Substitutions in a minibinder against an HTH arsR-type domain

The target is the HTH arsR-type domain-containing protein from Frondihabitans sp. PAMC 28766.

Target sequence: MSFEKNDSAAPIRAVTDARALRALAHPIRLALIEILSIDGPMTATEAADKVGESPSTCSFHLRQLAQFGFVEEAGGGKGRARPWKMTSIGLAFDPEAAGNEAKIVTATVTRLVRDRQLERYRAWQVNRESYPVKWRKAAIDNEFAFWMTADELDVLGQELETLLTDRFRERLSDPSKRPDGSVPVELLTLGYPMRGLEGGDDK

Starting binder sequence: VKYAVLIIVALPDGREVILFDDPGYYRDFDDLDEVVEFVKDIIRRAREKYGDINSIIDFETDSDEDAEEFRRRIENL

Structure prediction before any mutation:
Amino acid sequence: MSFEKNDSAAPIRAVTDARALRALAHPIRLALIEILSIDGPMTATEAADKVGESPSTCSFHLRQLAQFGFVEEAGGGKGRARPWKMTSIGLAFDPEAAGNEAKIVTATVTRLVRDRQLERYRAWQVNRESYPVKWRKAAIDNEFAFWMTADELDVLGQELETLLTDRFRERLSDPSKRPDGSVPVELLTLGYPMRGLEGGDDK
Amino acid sequence: VKYAVLIIVALPDGREVILFDDPGYYRDFDDLDEVVEFVKDIIRRAREKYGDINSIIDFETDSDEDAEEFRRRIENL
Repeated sequence: MSFEKNDSAAPIRAVTDARALRALAHPIRLALIEILSIDGPMTATEAADKVGESPSTCSFHLRQLAQFGFVEEAGGGKGRARPWKMTSIGLAFDPEAAGNEAKIVTATVTRLVRDRQLERYRAWQVNRESYPVKWRKAAIDNEFAFWMTADELDVLGQELETLLTDRFRERLSDPSKRPDGSVPVELLTLGYPMRGLEGGDDK
Repeated sequence: VKYAVLIIVALPDGREVILFDDPGYYRDFDDLDEVVEFVKDIIRRAREKYGDINSIIDFETDSDEDAEEFRRRIENL
């Protein structure tokens, strides 16, 4: 799942419509989007097992997500239950989107997604010793604090995004490009002012 | 789950508040009467706190009949 600025590269959907954004402000819906993005197409029953909800609850939310084009049923709809799949490889939200409604909803969705990511990070920390040594050594857990301007931070963010996407973008949309033994790896890149900005006025 | 609802309140100064509800966001229900009472309670509390407000109510159901019934019961809020 992606929180990049609205980059209209074909496989990532920029979500700018306020009503579509509101449809995402539900924890179960975000969980469904995550597992479909990571694990690929699956039925509502299979999704229910993964998110810990009933099949009827998952089916309801998948249908609501489909009304906004986030998901669709795969395989042409013959006979038995069909898998659901993402219509894009990821979603992008612009926190500077027009209108206060879009900003508030975007912040809410971002917080819900971040909370789920942090839960997975905590689970990694608690269960670290159950992983092979190769994975424990490869895992990244760095922290930095530097002095920089807003312009310098913006440029750094663009450079990091380019580095990662140039190297790994094909693997998002094309499973055949994924090496044997590869697994989903999350990278959270967070850079922000550590302190409130002085001056506290309307600027 | 048979129904989901989200309520957004628009304040007189043009700001919008998504929810009064903590866990926020959409709330899921199995009972239409419970949805209606939830919506009424949130709007009442919003008016008590903010005075003159507008609201956006997103109500989701697979039942066209229930959607019409919900609209009817909420239209005078």

Every structure and binding outcome here is predicted, not measured.

Problem 1. The starting binder is the first template, meaning the best design so far. What follows from changing its Glu60, on the third strand, to Ser?

Solution. Predicted affinity decreases sharply. Glu60 forms salt bridges with target Arg19 and Arg29 and rests against target Gln64, whereas the Ser design cannot be placed on the target with confidence. A short, neutral side chain probably leaves these arginines without a countercharge.

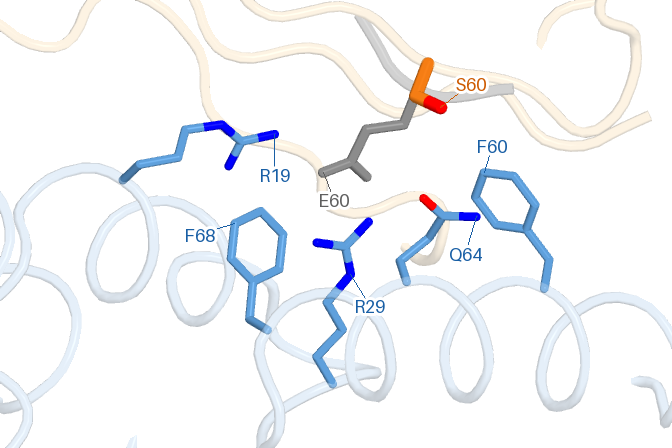
Binder Glu60 to Ser beside target Arg19, Arg29 and Gln64, with the old side chain gray, the new one orange and target residues blue. The close-ups each come from a single predicted structure, whose polar contacts are dashed; the text counts only contacts that most of the models share.

Problem 2. How does the substitution Glu60 to Asp fare?

Solution. It outperforms the template in silico. Asp keeps the salt bridges to target Arg19 and Arg29 and the contact with target Gln64. Elsewhere, binder Tyr25 gains target Pro27, while binder Tyr26 leaves target Arg22. The shorter acid may supply the same charge with less flexibility to lose. This design becomes the template.

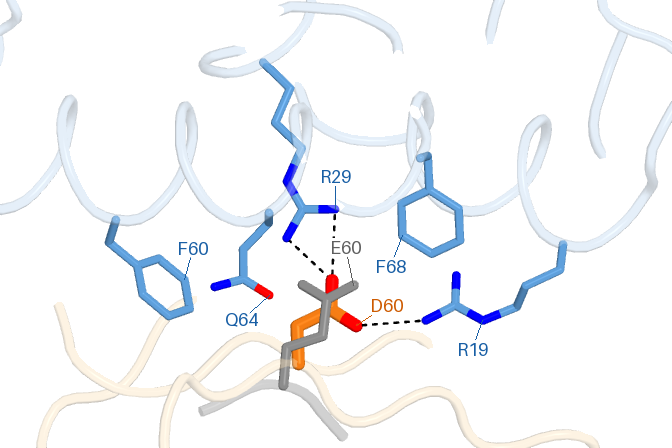
Binder Glu60 to Asp beside target Arg19, Arg29 and Gln64.

Problem 3. What is the effect of Thr61 to Ser, in the adjoining binder loop?

Solution. Predicted affinity is essentially unchanged. Either residue only grazes target Phe60 and Gln64, so the methyl group of Thr seems to matter little, although binder Asp62 loses its packing against target Arg63. The template keeps Thr61.

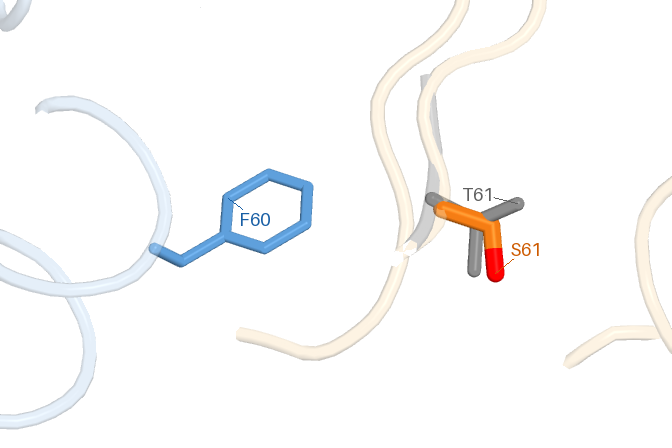
Binder Thr61 to Ser near target Phe60.

Problem 4. Tyr26 lies in a binder loop. What does changing it to Thr do?

Solution. The substitution is computed to be unfavorable. Tyr26 hydrogen bonds to target Arg19, lies against target Ala23 and His26, and makes a backbone hydrogen bond with target Ala25. Thr retains only His26, probably because it lacks the reach. Binder Tyr25 and Asp28 also lose packing against target Pro27 and His26, respectively.

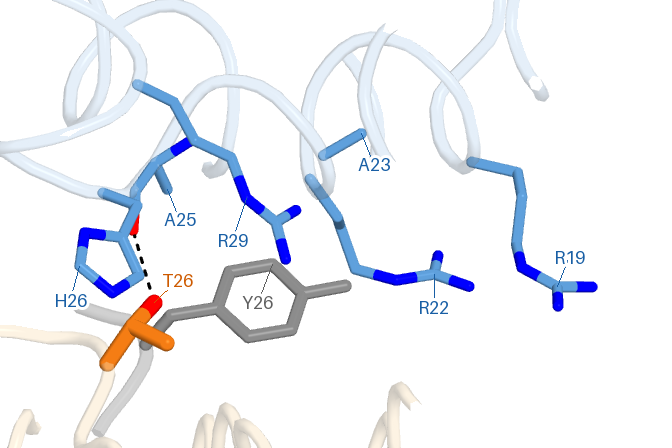
Binder Tyr26 to Thr among target Arg19, Ala23, Ala25 and His26.

Problem 5. How does a design with the loop substitution Leu19 to Asn compare?

Solution. It underperforms in silico. Neither residue has a lasting contact with the target, yet the binder shifts. Its Tyr25 leaves target Pro27 and Leu112, and its Tyr26 trades target Ala23 for Pro27. The hydrophobic Leu may help support the loop that presents these tyrosines.

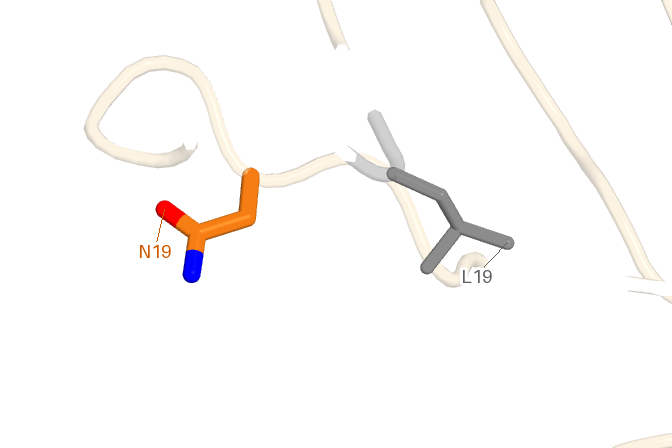
Binder Leu19 to Asn, with no target residue near enough to draw.

Problem 6. Arg71 to Glu reverses a charge on the binder's second helix. What happens?

Solution. The change is computed to be about neutral. Neither side chain engages the target steadily, which probably explains the tolerance. Arg71 stays in the template.

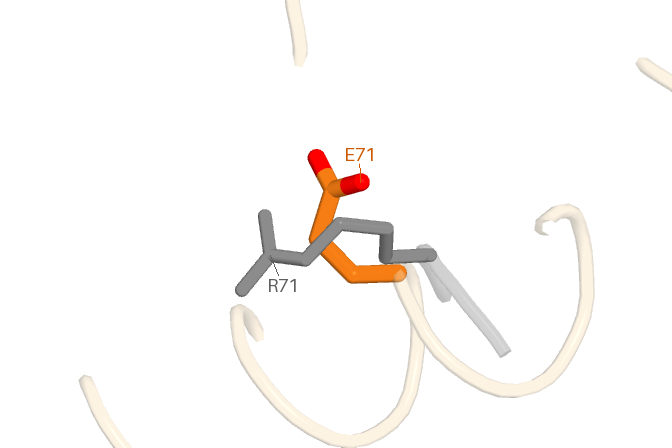
Binder Arg71 to Glu, with no target residue close by.

Problem 7. What comes of changing Glu16, in a binder loop, to Gly?

Solution. Predicted affinity decreases. Glu16 lies along target Asn100, Glu101 and Ile104 and hydrogen bonds to the backbone of Glu101. Gly merely brushes Ile104, and binder Asp62 loses packing against target Arg63. The contacts of the long side chain appear to be worth having, even beside a target acid.

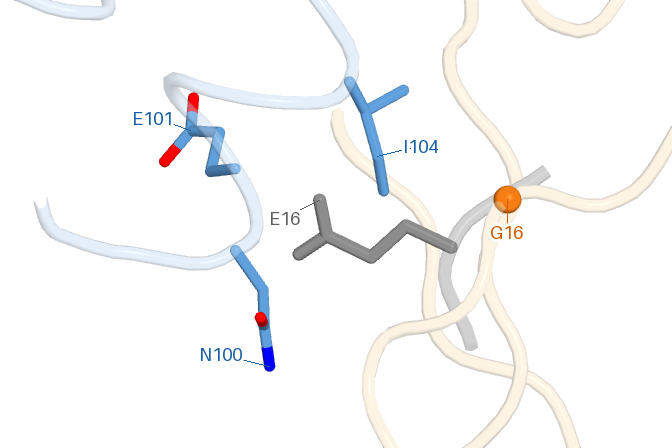
Binder Glu16 to Gly near target Asn100, Glu101 and Ile104.

Problem 8. Ile18 to Leu exchanges a binder loop residue for its isomer. What is the result?

Solution. The design underperforms the template in silico. Ile only skims target Thr108, and Leu skims target Ile104 and Thr108. The clearer changes lie elsewhere: binder Tyr25 loses target Pro27, and binder Tyr26 picks up Pro27 while giving up target Ala23 and its backbone bond to target Ala25. The different branching may disturb how the tyrosine loop sits.

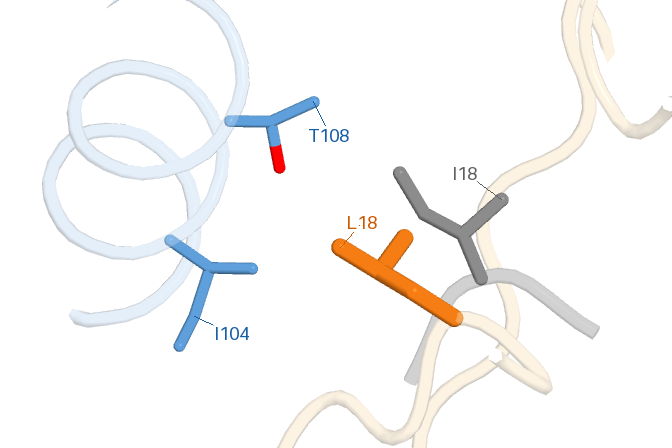
Binder Ile18 to Leu near target Ile104 and Thr108.

Problem 9. What does Phe20 to Lys, also in a binder loop, do?

Solution. Predicted affinity increases. Neither residue makes a persistent contact with the target, so direct contacts do not explain the gain. This design, carrying Lys20 and Asp60, becomes the template.

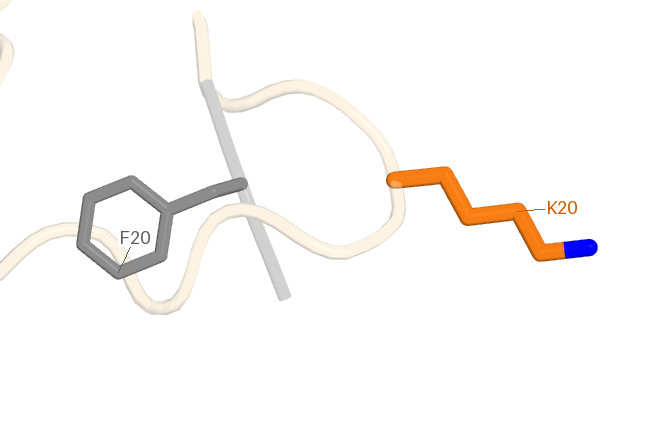
Binder Phe20 to Lys, with no target residue near enough to draw.

Problem 10. How does Ala4 to Phe, on the binder's first strand, fare?

Solution. It is computed to be strongly unfavorable. Ala4 sits against target Phe60, and the new ring reaches target His26 and His61 as well. However, binder Leu6 and Ile8 leave target Arg22 for other partners, and binder Glu16 loses target Ile104. The added bulk seems to push the binder out of its earlier fit, so new contacts need not mean an improvement.

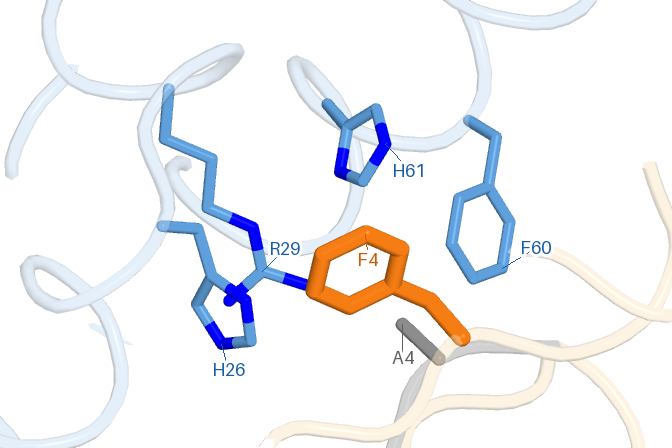
Binder Ala4 to Phe among target His26, Arg29, Phe60 and His61.

Problem 11. What happens when the loop substitution is Glu16 to Pro?

Solution. There is a large decrease in predicted affinity. In this template Glu16 leans on target Ile104, while Pro holds no stable contact. Binder Ile8 also loses target Arg22, and binder Tyr25 loses target Ala25 and Pro27. As with Gly, the missing reach toward Ile104 is a plausible cause, and Pro may additionally constrain the loop.

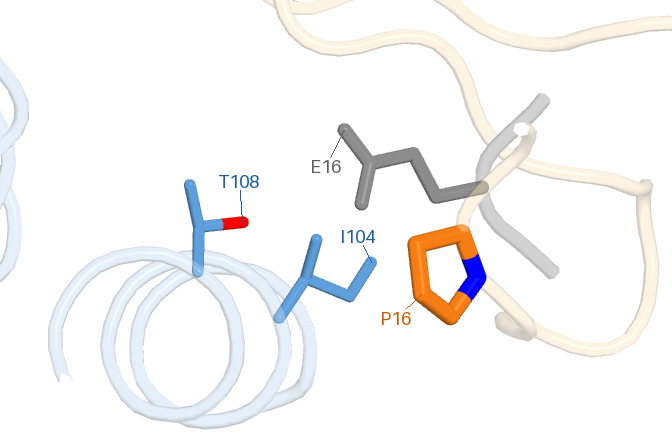
Binder Glu16 to Pro near target Ile104 and Thr108.

Problem 12. Tyr26 to Glu places an acid in the binder's tyrosine loop. How does it compare?

Solution. The design underperforms by a wide margin in silico. Glu touches target His26 and Pro27 but lacks the hydrogen bonds to target Arg19 and Ala25 and the packing against target Ala23. Binder Ile8 moves from target Arg22 to Val105 and Thr108. A negative charge apparently cannot stand in for the phenol group, even in an arginine-rich region.

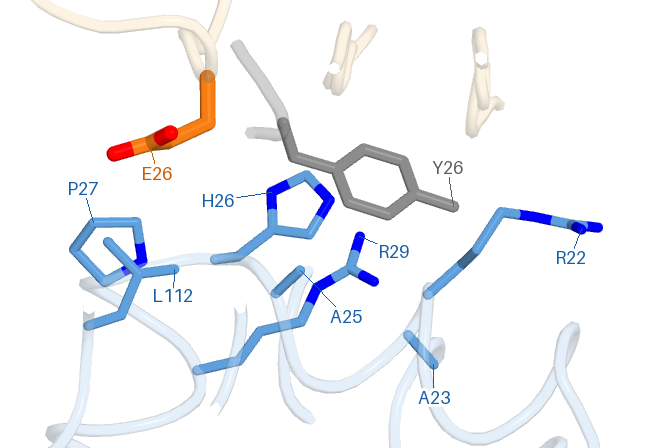
Binder Tyr26 to Glu among target Ala23, Ala25, His26 and Pro27.

Problem 13. What is the effect of Gly24 to Asp in the same loop?

Solution. Predicted affinity decreases steeply. Gly24 has a glancing contact with target Thr108, and Asp finds no steady partner. Neighboring binder Tyr25 loses target Ala25 and Pro27, and binder Ile8 loses target Arg22. Gly permits backbone angles that other residues adopt less easily, so its role may be to shape the loop.

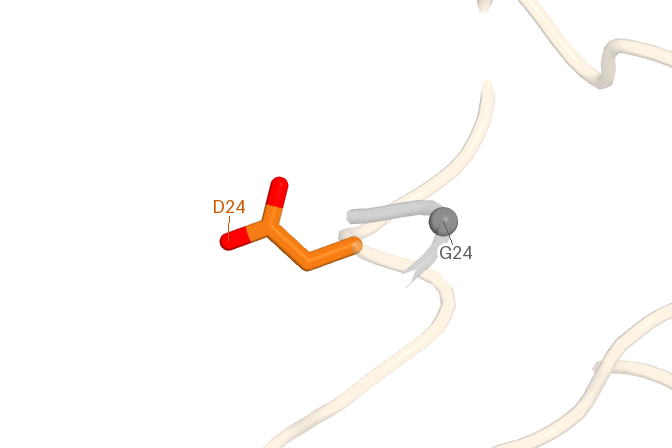
Binder Gly24 to Asp, with no target residue close enough to show.

Problem 14. Tyr26 to Phe removes only a hydroxyl group from the binder. What follows?

Solution. This substitution is computed to be highly unfavorable. Like Glu, Phe settles against target His26 and Pro27, without the hydrogen bond to target Arg19, the backbone bond to target Ala25 or the contact with target Ala23. Because the ring is preserved, the comparison suggests that the hydroxyl anchors the residue, probably through Arg19.

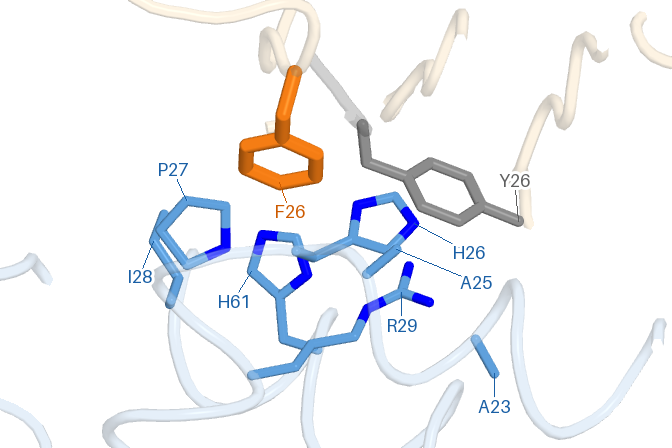
Binder Tyr26 to Phe among target Ala23, Ala25, His26 and Pro27.

Problem 15. How does Tyr26 to Thr fare now that the template carries Lys20?

Solution. It greatly underperforms in silico. Thr again keeps only target His26 and forfeits target Arg19, Ala23 and Ala25. Binder Ile8, Glu16 and Tyr25 lose target Arg22, Ile104 and Ala25, respectively. Taken with Phe and Glu, this suggests that the position needs a hydroxyl held at the far end of a ring.

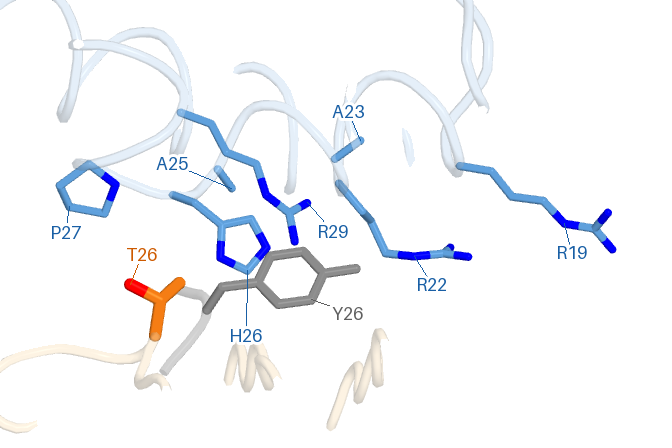
Binder Tyr26 to Thr among target Arg19, Ala23, Ala25, His26 and Pro27.

Problem 16. What comes of Asp28 to Thr, on the binder's second strand?

Solution. Predicted affinity decreases greatly. Asp28 hydrogen bonds to target His26 and His61 and nestles against that same His26. With Thr, no reliable arrangement of the complex emerges. A carboxylate can accept hydrogen bonds from different directions, and the hydroxyl of Thr probably cannot bridge the histidines in that way.

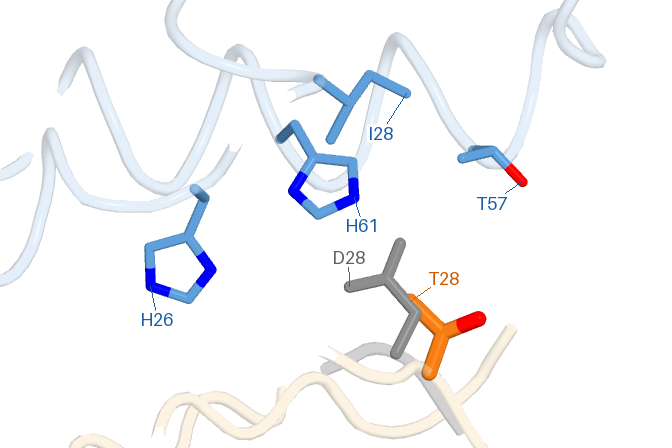
Binder Asp28 to Thr near target His26, Ile28, Thr57 and His61.

Problem 17. Asp62 sits in the loop after the binder's third strand. What does changing it to Pro do?

Solution. The change is computed to be very unfavorable. Asp62 forms a salt bridge with target Arg63, hydrogen bonds to target Gln64 and lies against target Phe60 and Arg63. Pro keeps just a faint touch on Phe60. Loss of the charge and the hydrogen bond is the likely cost, perhaps compounded by a stiffer backbone.

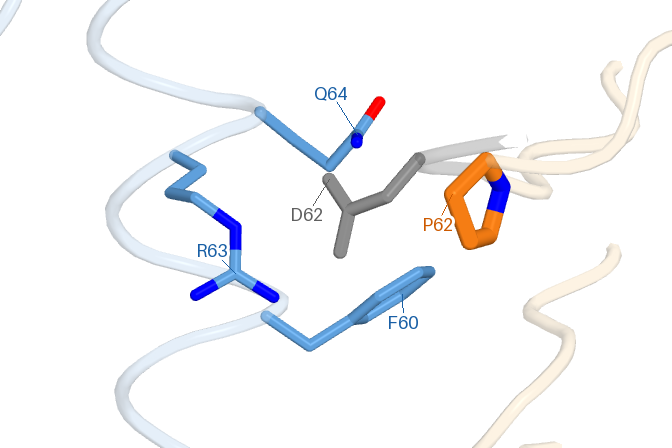
Binder Asp62 to Pro beside target Phe60, Arg63 and Gln64.

Problem 18. How does a design with Tyr3 to Glu, on the first strand, compare?

Solution. In silico, it underperforms severely. Tyr and Glu alike scarcely reach target Phe60, so their own contacts do not account for this. Binder Val1 loses target Thr57 and Phe60, which binder Lys2 takes over along with target Ser56, and binder Tyr25 loses target Ala25. Tyr3 may help hold the start of the chain in position.

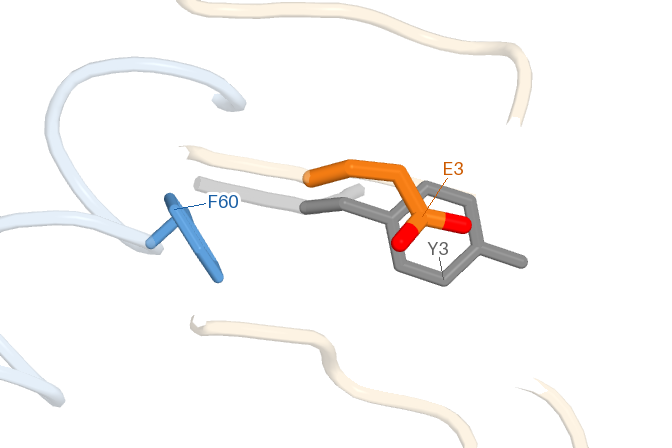
Binder Tyr3 to Glu near target Phe60.

The best design overall carries Phe20 to Lys and Glu60 to Asp. It far outperforms the starting binder in silico, and its interface is predicted with confidence.

Final binder sequence: VKYAVLIIVALPDGREVILKDDPGYYRDFDDLDEVVEFVKDIIRRAREKYGDINSIIDFDTDSDEDAEEFRRRIENL

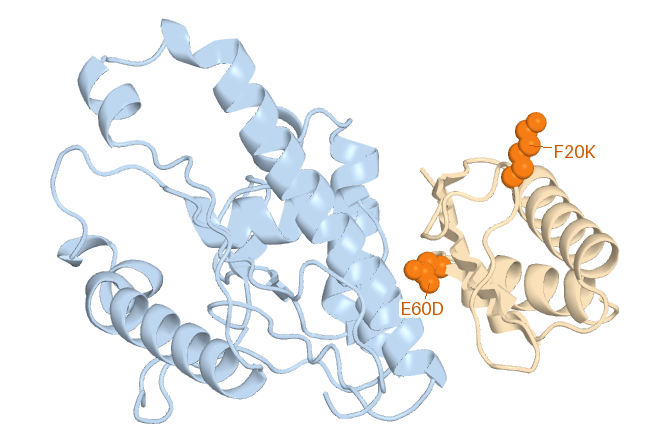
The final complex, with the target pale blue, the binder pale orange and the substituted side chains Lys20 and Asp60 as orange spheres.

The predictions favor a binder that meets this target's arginines and histidines with well-placed acids. Binder position 60 needs a negative charge for target Arg19 and Arg29, with Asp preferred over Glu. Binder Asp28 bridges target His26 and His61, and binder Asp62 serves target Arg63 and Gln64. Binder Asp58 also pairs with target Arg19 and Arg22, though no substitution tests it.

Elsewhere on the binder, the predictions favor Tyr at 26, complete with its hydroxyl, a small side chain at 4 against target Phe60, and a side chain at 16 that reaches target Ile104, as Glu does. They prefer Lys to Phe at 20, for reasons the contacts leave open.

The predictions argue against neutralizing the tested interface acids, adding bulk at binder position 4, or putting Gly or Pro at 16. They also caution against treating residues with little target contact as free to change: binder positions 61 and 71 tolerate the substitutions tried, but Tyr3, Ile18, Leu19 and Gly24 are better kept, probably because they position the residues that carry the interface.